The target is 50S ribosomal protein L19 from Bacteria candidate phyla, or possibly one domain of it.

Target sequence: MEEFTPGDKVKVSYKIKEEGKERTQPFEGILIAQKGAGISKTITVRKIGALGIGVERIFPLSSPNLEKIEVVKKGQARRAKLYHLRQGK

Starting nanobody, numbered sequentially along the chain: QVQLVESGGGLVQPGGSLRLSCAASGFLSSIDDMGWYRQAPGKQRELVARFIDESNTDYADSVKGRFTISGDNAKNTVYLQMNSLKPEDTAVYYCNAADYDFGLRVRRTDYWGQGTQVTVSS

This is the structural model for those sequences.
């Protein structure tokens, strides 16, 4: 059962505190790395921010402030390479 | 280490338009989102619009359909286009930029401009 892999576009929803209230903030970008195992497992996501500058965030998967991770779009480069290997080999 | 300078406020008649600008300088690669807040006399500051990324923008219900937040990468500037202005929109408008702590935390740092006055007189 597949959840997400590097190359996928993911939307990370996490809690932030703003003016005494909690709200959920999205961080939507390309999953570029996964590191660690168990409670130390993290993912790194890269997006283009409000001023058009790249922004990278590391999210601990066991964080109580992490509400969910959604796959918005599967990584096409990895799938395209697999199809080419099947076709041309 | 981020500085924000707002401009474009002023006095307009009801139904009029203004475009606010927020020019950013300094270490910009740490900025995750930008937005506009406003504060009327005797009231708490409230969100007007937030630009998180190309797919994620928030607007206060009171301004939806009338205000549009946008950016200009070439000028490191975020804009708030305000149309169909009402007396209730009278406030000081503040530009905000935010950086996040990756490690399970709320926002690490908020940067604020000094504010620009918008007055809509009947």
């Amino acid at each position: 059962m597949e959840e997400f892999t590097p190359g996928d576009k993911v939307k990370v929803s996490y809690k932030i505190k703003e003016e005494g209230k909690e709200r959920t903030q999205p961080f939507e970008g390309i999953l570029i790395a996964q590191k660690g195992a168990g409670i130390s497992k993290t993912i790194t996501v890269r997006k283009i921010g409000a001023l058009g500058i790249g922004v990278e965030r590391i999210f601990p998967l066991s964080s109580p402030n992490l509400e969910k991770i959604e796959v918005v779009k599967k990584g096409q480069a990895r799938r395209a390479k697999l199809y080419h290997l099947r076709q041309g080999k | 280490q981020v500085q924000l300078v707002e401009s474009g406020g002023g006095l307009v008649q009801p139904g009029g338009s203004l475009r606010l600008s927020c020019a950013a300088s300094g270490f910009l690669s740490s900025i995750d989102d930008m937005g506009w807040y406003r504060q009327a006399p005797g009231k708490q500051r409230e969100l007007v619009a937030r630009f998180i990324d190309e797919s994620n923008t928030d607007y206060a219900d009171s301004v939806k359909g009338r205000f549009t937040i946008s950016g200009d990468n070439a000028k490191n500037t975020v804009y708030l286009q305000m149309n169909s202005l009402k007396p209730e929109d009278t406030a000081v408008y503040y530009c905000n930029a935010a950086d996040y702590d990756f490690g399970l935390r709320v926002r690490r740092t908020d940067y604020w401009g000094q504010g620009t006055q918008v007055t809509v007189s009947s």

All structures and binding outcomes here came from computational prediction, and none was measured experimentally.

The first candidate, D32S/N56R, appeared to impair predicted binding severely relative to the starting baseline. In CDR1, D32 had made a backbone hydrogen bond with target K47, while N56 in CDR2 lay against target P26 and hydrogen-bonded to E28. Serine keeps the backbone groups and arginine could in principle pair with a glutamate, but the variant could not be placed reliably, so neither possibility could be checked.

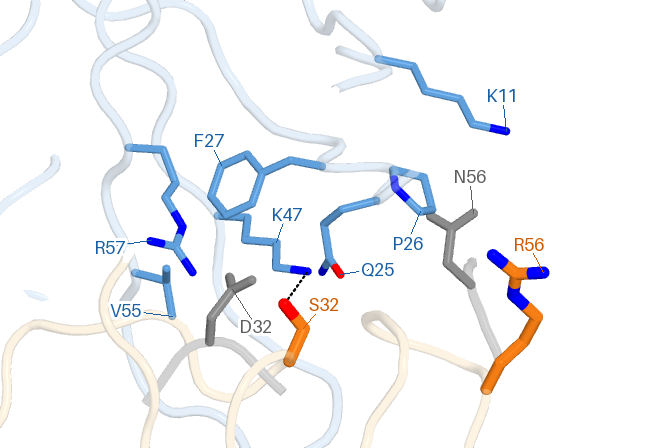
D32S/N56R near target P26, K47 and R57, with old side chains gray, new ones orange and target residues blue. Each close-up shows one of several predicted models, with close polar atoms joined by dashes; the discussion ignores those that don't recur across predictions.

The computed binding call for N56A/F102T was a loss. Alanine removed the amide that had bonded to target E28, and threonine replaced a CDR3 ring that only grazed target R57, I58 and P60. The modelled pose was uncertain, leaving the cost of each edit unknown.

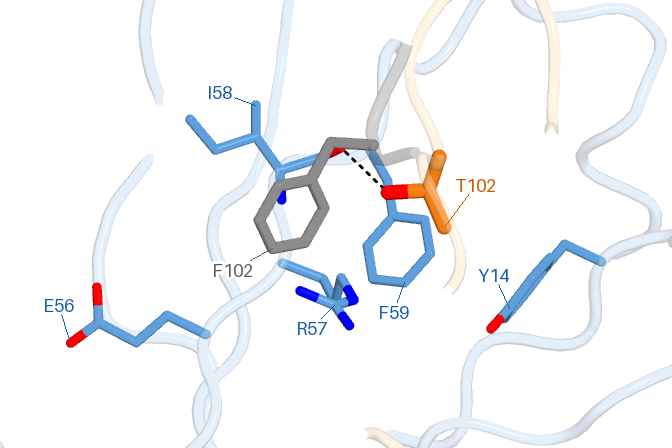
F102T beside target Y14, R57, I58 and F59.

In silico, the affinity of D53V/L104I fell far below the baseline. D53 in CDR2 sat near target E28, and removing one of two neighbouring negative charges might have seemed helpful. L104 in CDR3 had no lasting contact. The old contacts did not explain the drop, and no dependable new pose emerged.

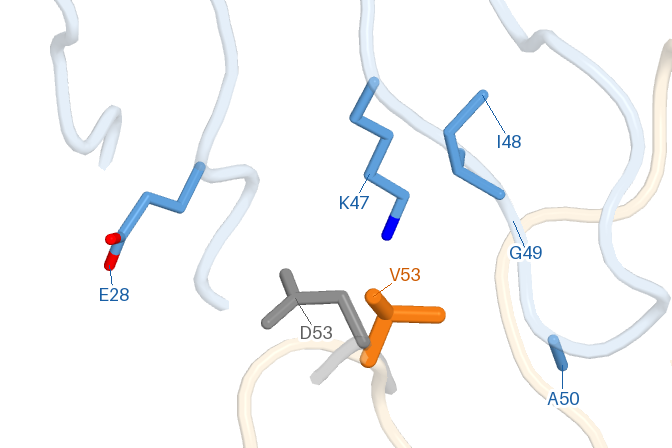
D53V near target E28, K47 and I48.

I52G/F102L appeared to weaken predicted binding greatly. I52 in CDR2 had rested on target Q25 and P26. Glycine removed that side chain and would make the loop more flexible, while leucine took away the ring at 102. Either could have mattered, as the variant's position on the target was unresolved.

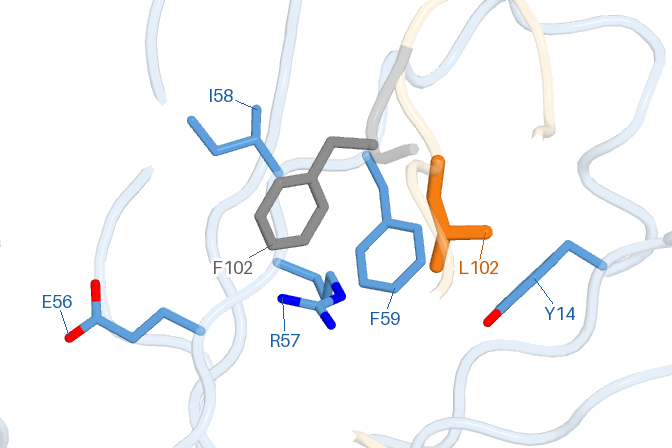
F102L beside target Y14, R57 and F59.

For D53H/N56R, the predicted call was a large loss. Histidine removed the negative charge near target E28, and arginine again displaced the amide bonded to it. Making this part of CDR2 more positive looked complementary on paper, yet it produced no trustworthy complex.

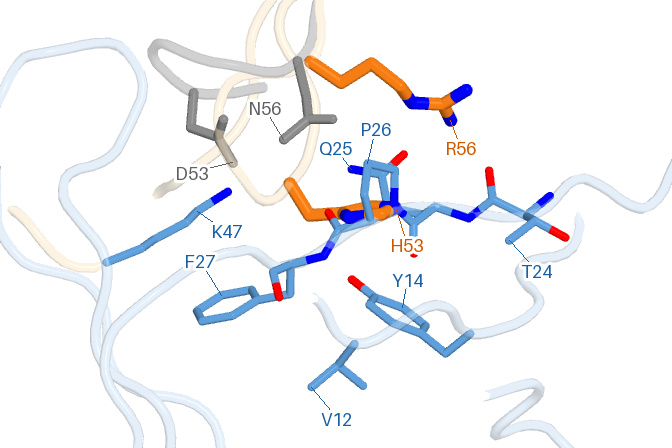
D53H/N56R, with the variant laid onto the earlier design's pose, near target Q25, P26, F27 and K47.

The computed affinity of S55N/Y100T rose far above the baseline. S55 in CDR2 had only brushed target E28, whereas the longer asparagine hydrogen-bonded to it. In CDR3, Y100 had lain against target I16 and Q25, and T100 instead made a backbone hydrogen bond with R57.

Other binder residues adjusted too. S30 gained a backbone bond with target R57, V106 met N65, R108 met I16, and R107 no longer sat near the like-charged R23. Removing the bulky tyrosine may have let CDR3 settle more closely, although the two edits could not be credited separately. Both were carried forward as the new baseline.

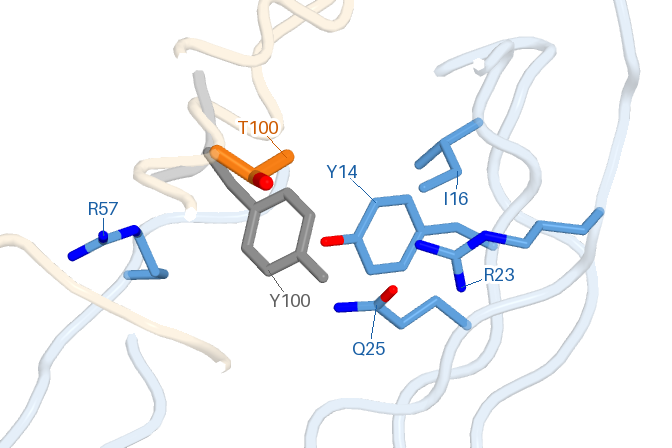
Y100T among target Y14, I16, R23, Q25 and R57.

I52W/V106H appeared to impair binding in the model. W52 kept isoleucine's contacts with target Q25, P26 and K47. H106 in CDR3 stayed on target Y14 and hydrogen-bonded to N65, but gave up I16. Although binder D32 and R108 gained polar contacts, D33 lost its bond to target Q25 and R50 lost its salt bridge with E18. The larger side chains may have disturbed their neighbours.

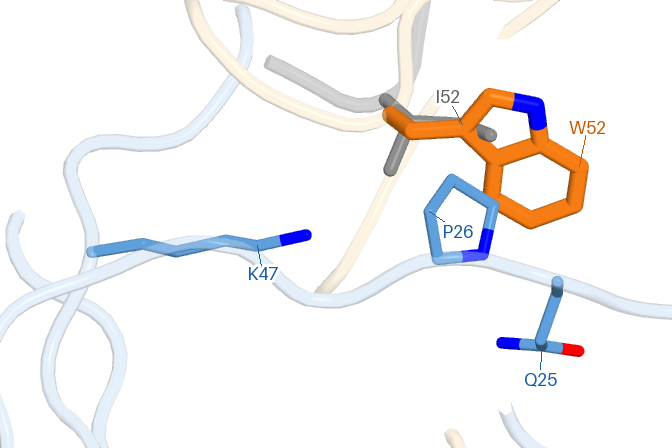
I52W beside target Q25, P26 and K47.

The predicted call for N56L/R108F was a heavy loss. In this baseline, N56 hydrogen-bonded to target K11 and E28, a double role suited to an amide that can both accept and donate. R108 in CDR3 touched target I16 and formed a salt bridge with E18, though it lay near the positive R23. Neither hydrophobic replacement could supply those polar bonds, and the pose became unreliable.

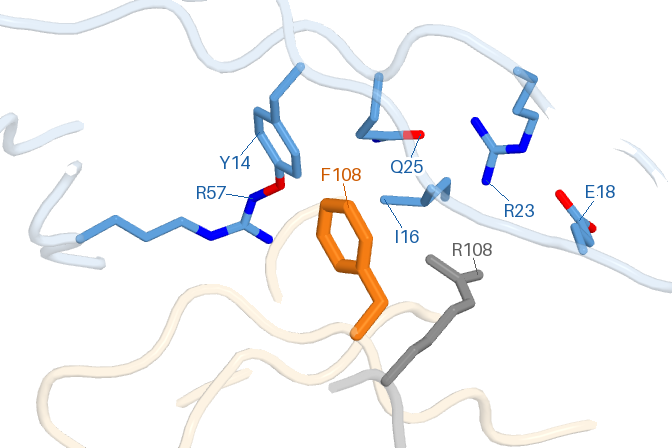
R108F near target I16, E18, R23 and Q25.

In silico, affinity declined with T100G/F102Y. G100 kept the backbone bond with target R57. F102, by now nestled among target Y14, F27, R57 and F59, became a tyrosine that touched Y14 and I16 instead. Binder L104 also left target P60, and R108 left I16. The added hydroxyl may have suited that largely aromatic site poorly, or glycine may have loosened the loop.

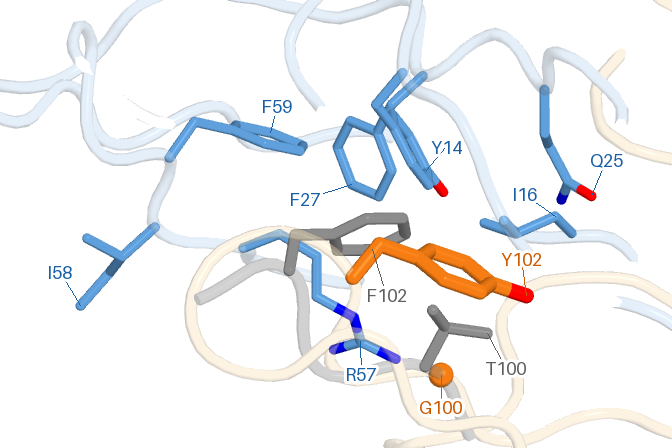
T100G/F102Y among target Y14, I16, F27, R57 and F59.

T100Y/R108Q appeared to reduce predicted binding. The restored tyrosine returned to target I16 and Q25 and hydrogen-bonded to R23, but the backbone bond with R57 disappeared. Q108 merely skimmed target K17, giving up arginine's contacts with I16 and E18. This was consistent with a preference for threonine at 100, though the lost salt bridge could also explain it.

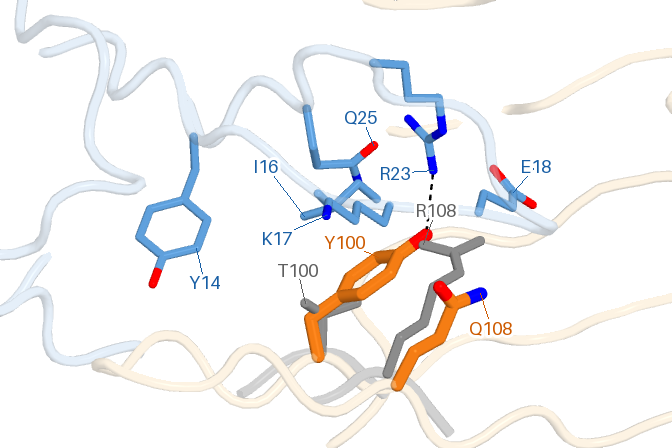
T100Y/R108Q near target I16, K17, E18, R23 and Q25.

The modelled binding call for S30A/I52T was a loss. A30 in CDR1 preserved the bond with target R57, as expected for a backbone interaction. T52 retained target Q25 and K47 but no longer reached P26. That missing contact or the missing serine hydroxyl may have outweighed a new salt bridge between binder D32 and target R57.

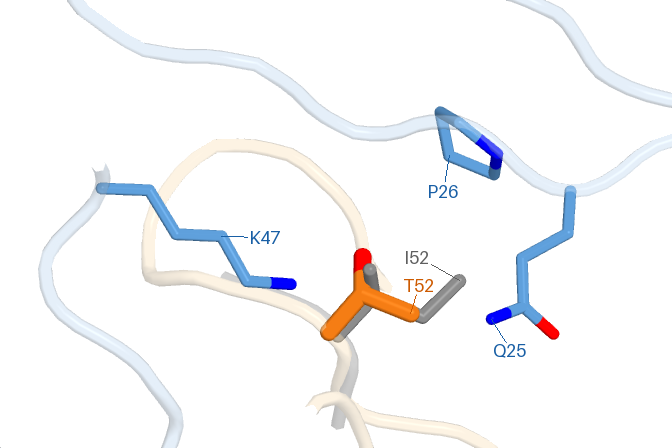
I52T beside target Q25, P26 and K47.

Computed affinity dropped sharply with I52F/D53F. The edits put adjacent aromatic rings into CDR2, where isoleucine had met target Q25, P26 and K47 and aspartate had neighboured E28. Crowding or loss of the aspartate was plausible, but there was no reliable pose to inspect.

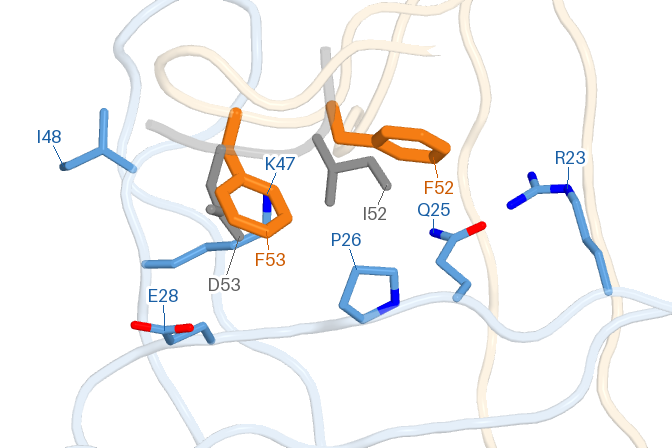
I52F/D53F near target Q25, P26, E28 and K47.

F102W/R108N appeared to impair predicted binding. Tryptophan kept target R57 and F59 but exchanged Y14 and F27 for I58 and P60, while the short N108 held no lasting contact. Binder S30, D99 and T100 all lost their bonds with target R57, although D32 gained one. The larger ring may have sat differently and upset the network around that arginine.

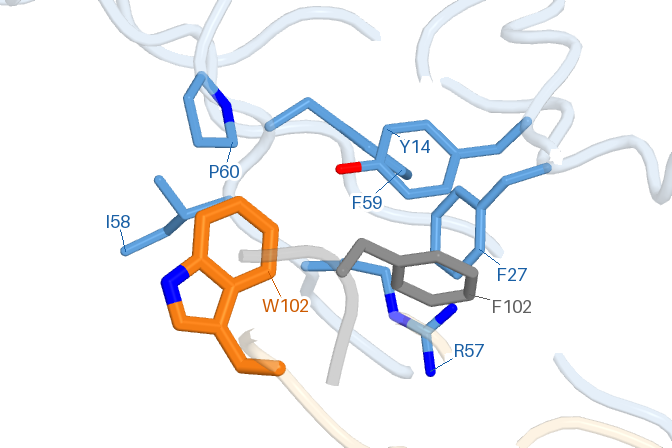
F102W among target Y14, F27, R57, I58, F59 and P60.

For S29M/F102G, the computed call was a large loss. M29 in CDR1 turned serine's glancing contacts into a firmer one with target I53. G102, however, gave up the whole Y14, F27, R57 and F59 site and scarcely reached I58, and binder I52 slipped off target Q25. Emptying the aromatic site was the likelier cause.

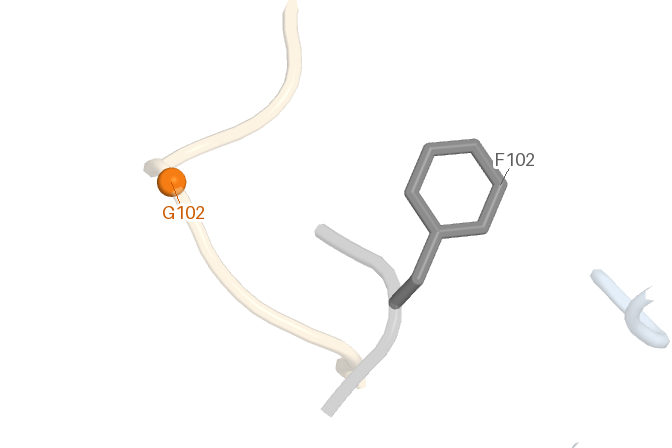
F102G, with the old binder laid onto the new pose and no target residue close enough to draw.

In silico, L28G/E54L bound less well than the baseline. L28 in CDR1 had covered the hydrophobic target pair L51 and I53, whereas glycine only brushed I53. In CDR2, E54 had grazed target K9, and leucine found no steady partner. Binder F27 moved onto target L51, and D32 and L104 gained polar contacts, but these apparently did not compensate.

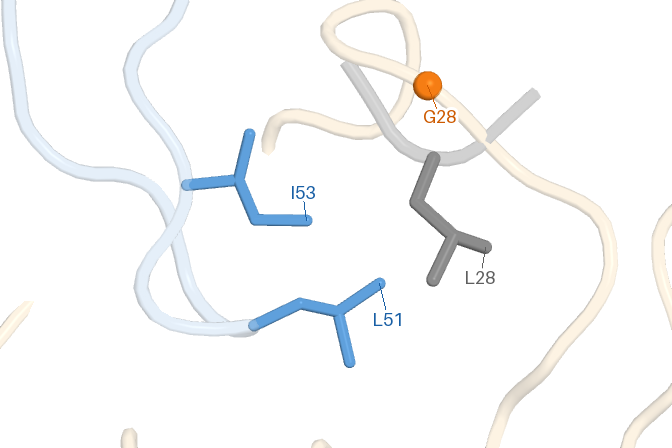
L28G beside target L51 and I53.

S29V/F102I appeared to weaken modelled binding. V29 settled against target I53, and I102 kept Y14 and F59 while losing F27 and R57. Binder T100 and G103 picked up target Y14 and S63 respectively, and L104 left P60. A branched aliphatic side chain seemed to fill only part of the space that the flat ring had occupied.

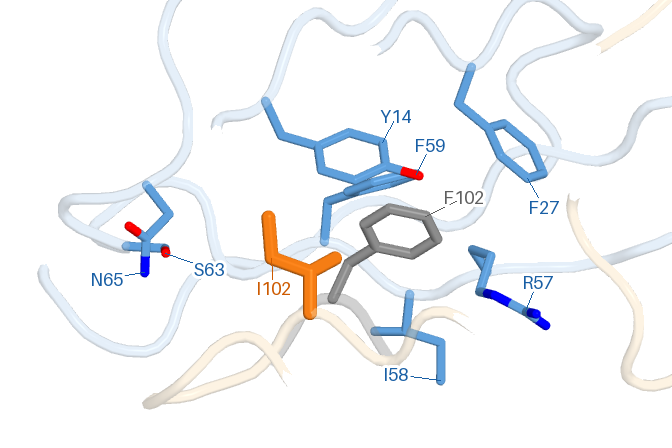
F102I among target Y14, F27, R57 and F59.

The predicted call for D33Q/I52N was a gain. D33 in CDR1 had hydrogen-bonded to target Q25, and the longer glutamine reached both Q25 and R23. N52 let go of target Q25 but kept P26 and the backbone bond with K47. Elsewhere, binder D32 formed a salt bridge with target R57, D53 bonded to the backbone of E28, and R108 bonded to Q25.

The two amides may have suited this polar strand surface better, though neither was tested alone. The D32 bridge was probably not sufficient, since it had also appeared in losing candidates. Both edits joined the baseline.

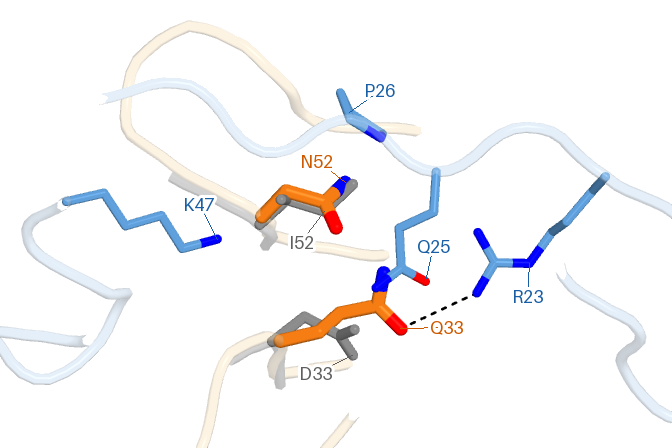
D33Q/I52N near target R23, Q25, P26 and K47.

The computed affinity of L28A/D53N fell steeply. Alanine shortened the side chain covering target L51 and I53. Asparagine kept the shape of D53 but not its charge, and may have been a poorer partner for the backbone of target E28. With no credible pose, the two effects could not be separated.

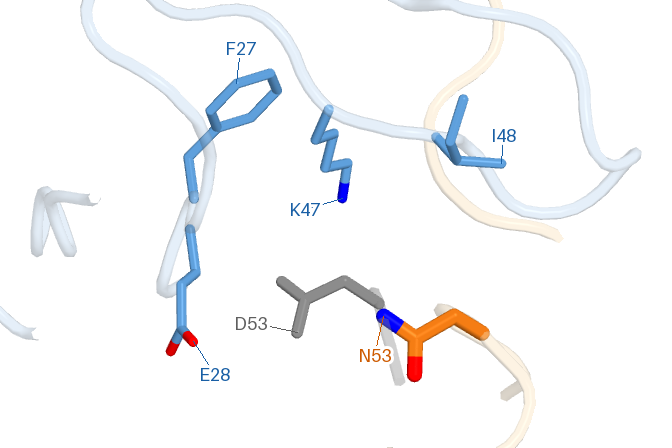
D53N near target F27, E28, K47 and I48.

T57K/R105P appeared to improve predicted binding. Neither position 57 in CDR2 nor 105 in CDR3 held a steady target contact before or after. Binder D32 actually lost contact with target F27, E54 lost a salt bridge with K9, and V106 left N65, so the contacts did not explain the gain. Proline may have stiffened CDR3 in a useful shape, but that was conjecture. Both edits were kept.

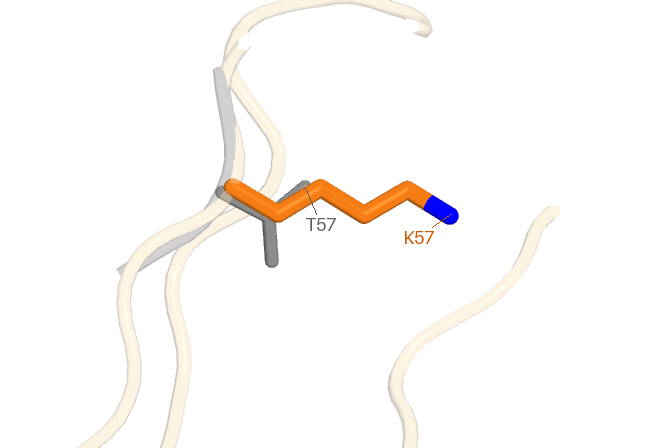
T57K, with no target residue close enough to draw.

That baseline was the best design overall, carrying D33Q/I52N/S55N/T57K/Y100T/R105P. It was predicted to bind far better than the start, with a confidently modelled interface.

Final sequence: QVQLVESGGGLVQPGGSLRLSCAASGFLSSIDQMGWYRQAPGKQRELVARFNDENNKDYADSVKGRFTISGDNAKNTVYLQMNSLKPEDTAVYYCNAADTDFGLPVRRTDYWGQGTQVTVSS

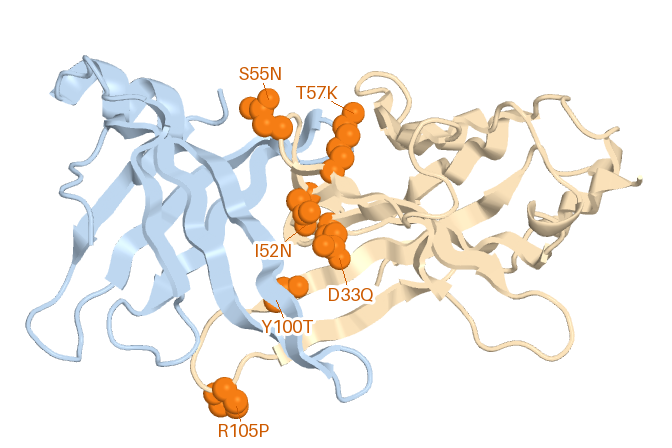
The whole final complex, with the target pale blue, the binder pale orange and side chains that differ from the start as orange spheres.

Taken together, the predictions favored a binder that covered two hydrophobic patches and hydrogen-bonded along the strands nearby. Because edits came in pairs, each positional preference remained an inference. Phenylalanine at 102 fitted among target Y14, F27, R57 and F59, with V106 and R108 covering I16. At the other patch, binder A24, L28, M34 and F51 gathered around target A50, L51 and I53.

On the polar surface, the predictions favored amides at 33, 52, 55 and 56, facing target R23, Q25, P26, E28 and K11, along with aspartate at 53 despite the nearby like charge. Target R57 was held by the acidic D32 and D99 and by backbone bonds involving S30 and a small T100. Binder Y37, R50 and R45 engaged target E18 and E19, while the long R108 also reached Q25.

The changes to avoid, on these predictions, were replacing F102, D53, N56 or R108, shrinking L28, and putting glycine or a large ring at 52. An apparent charge mismatch or a single added contact was a poor guide, and the favored designs kept both hydrophobic patches and the surrounding polar network engaged together.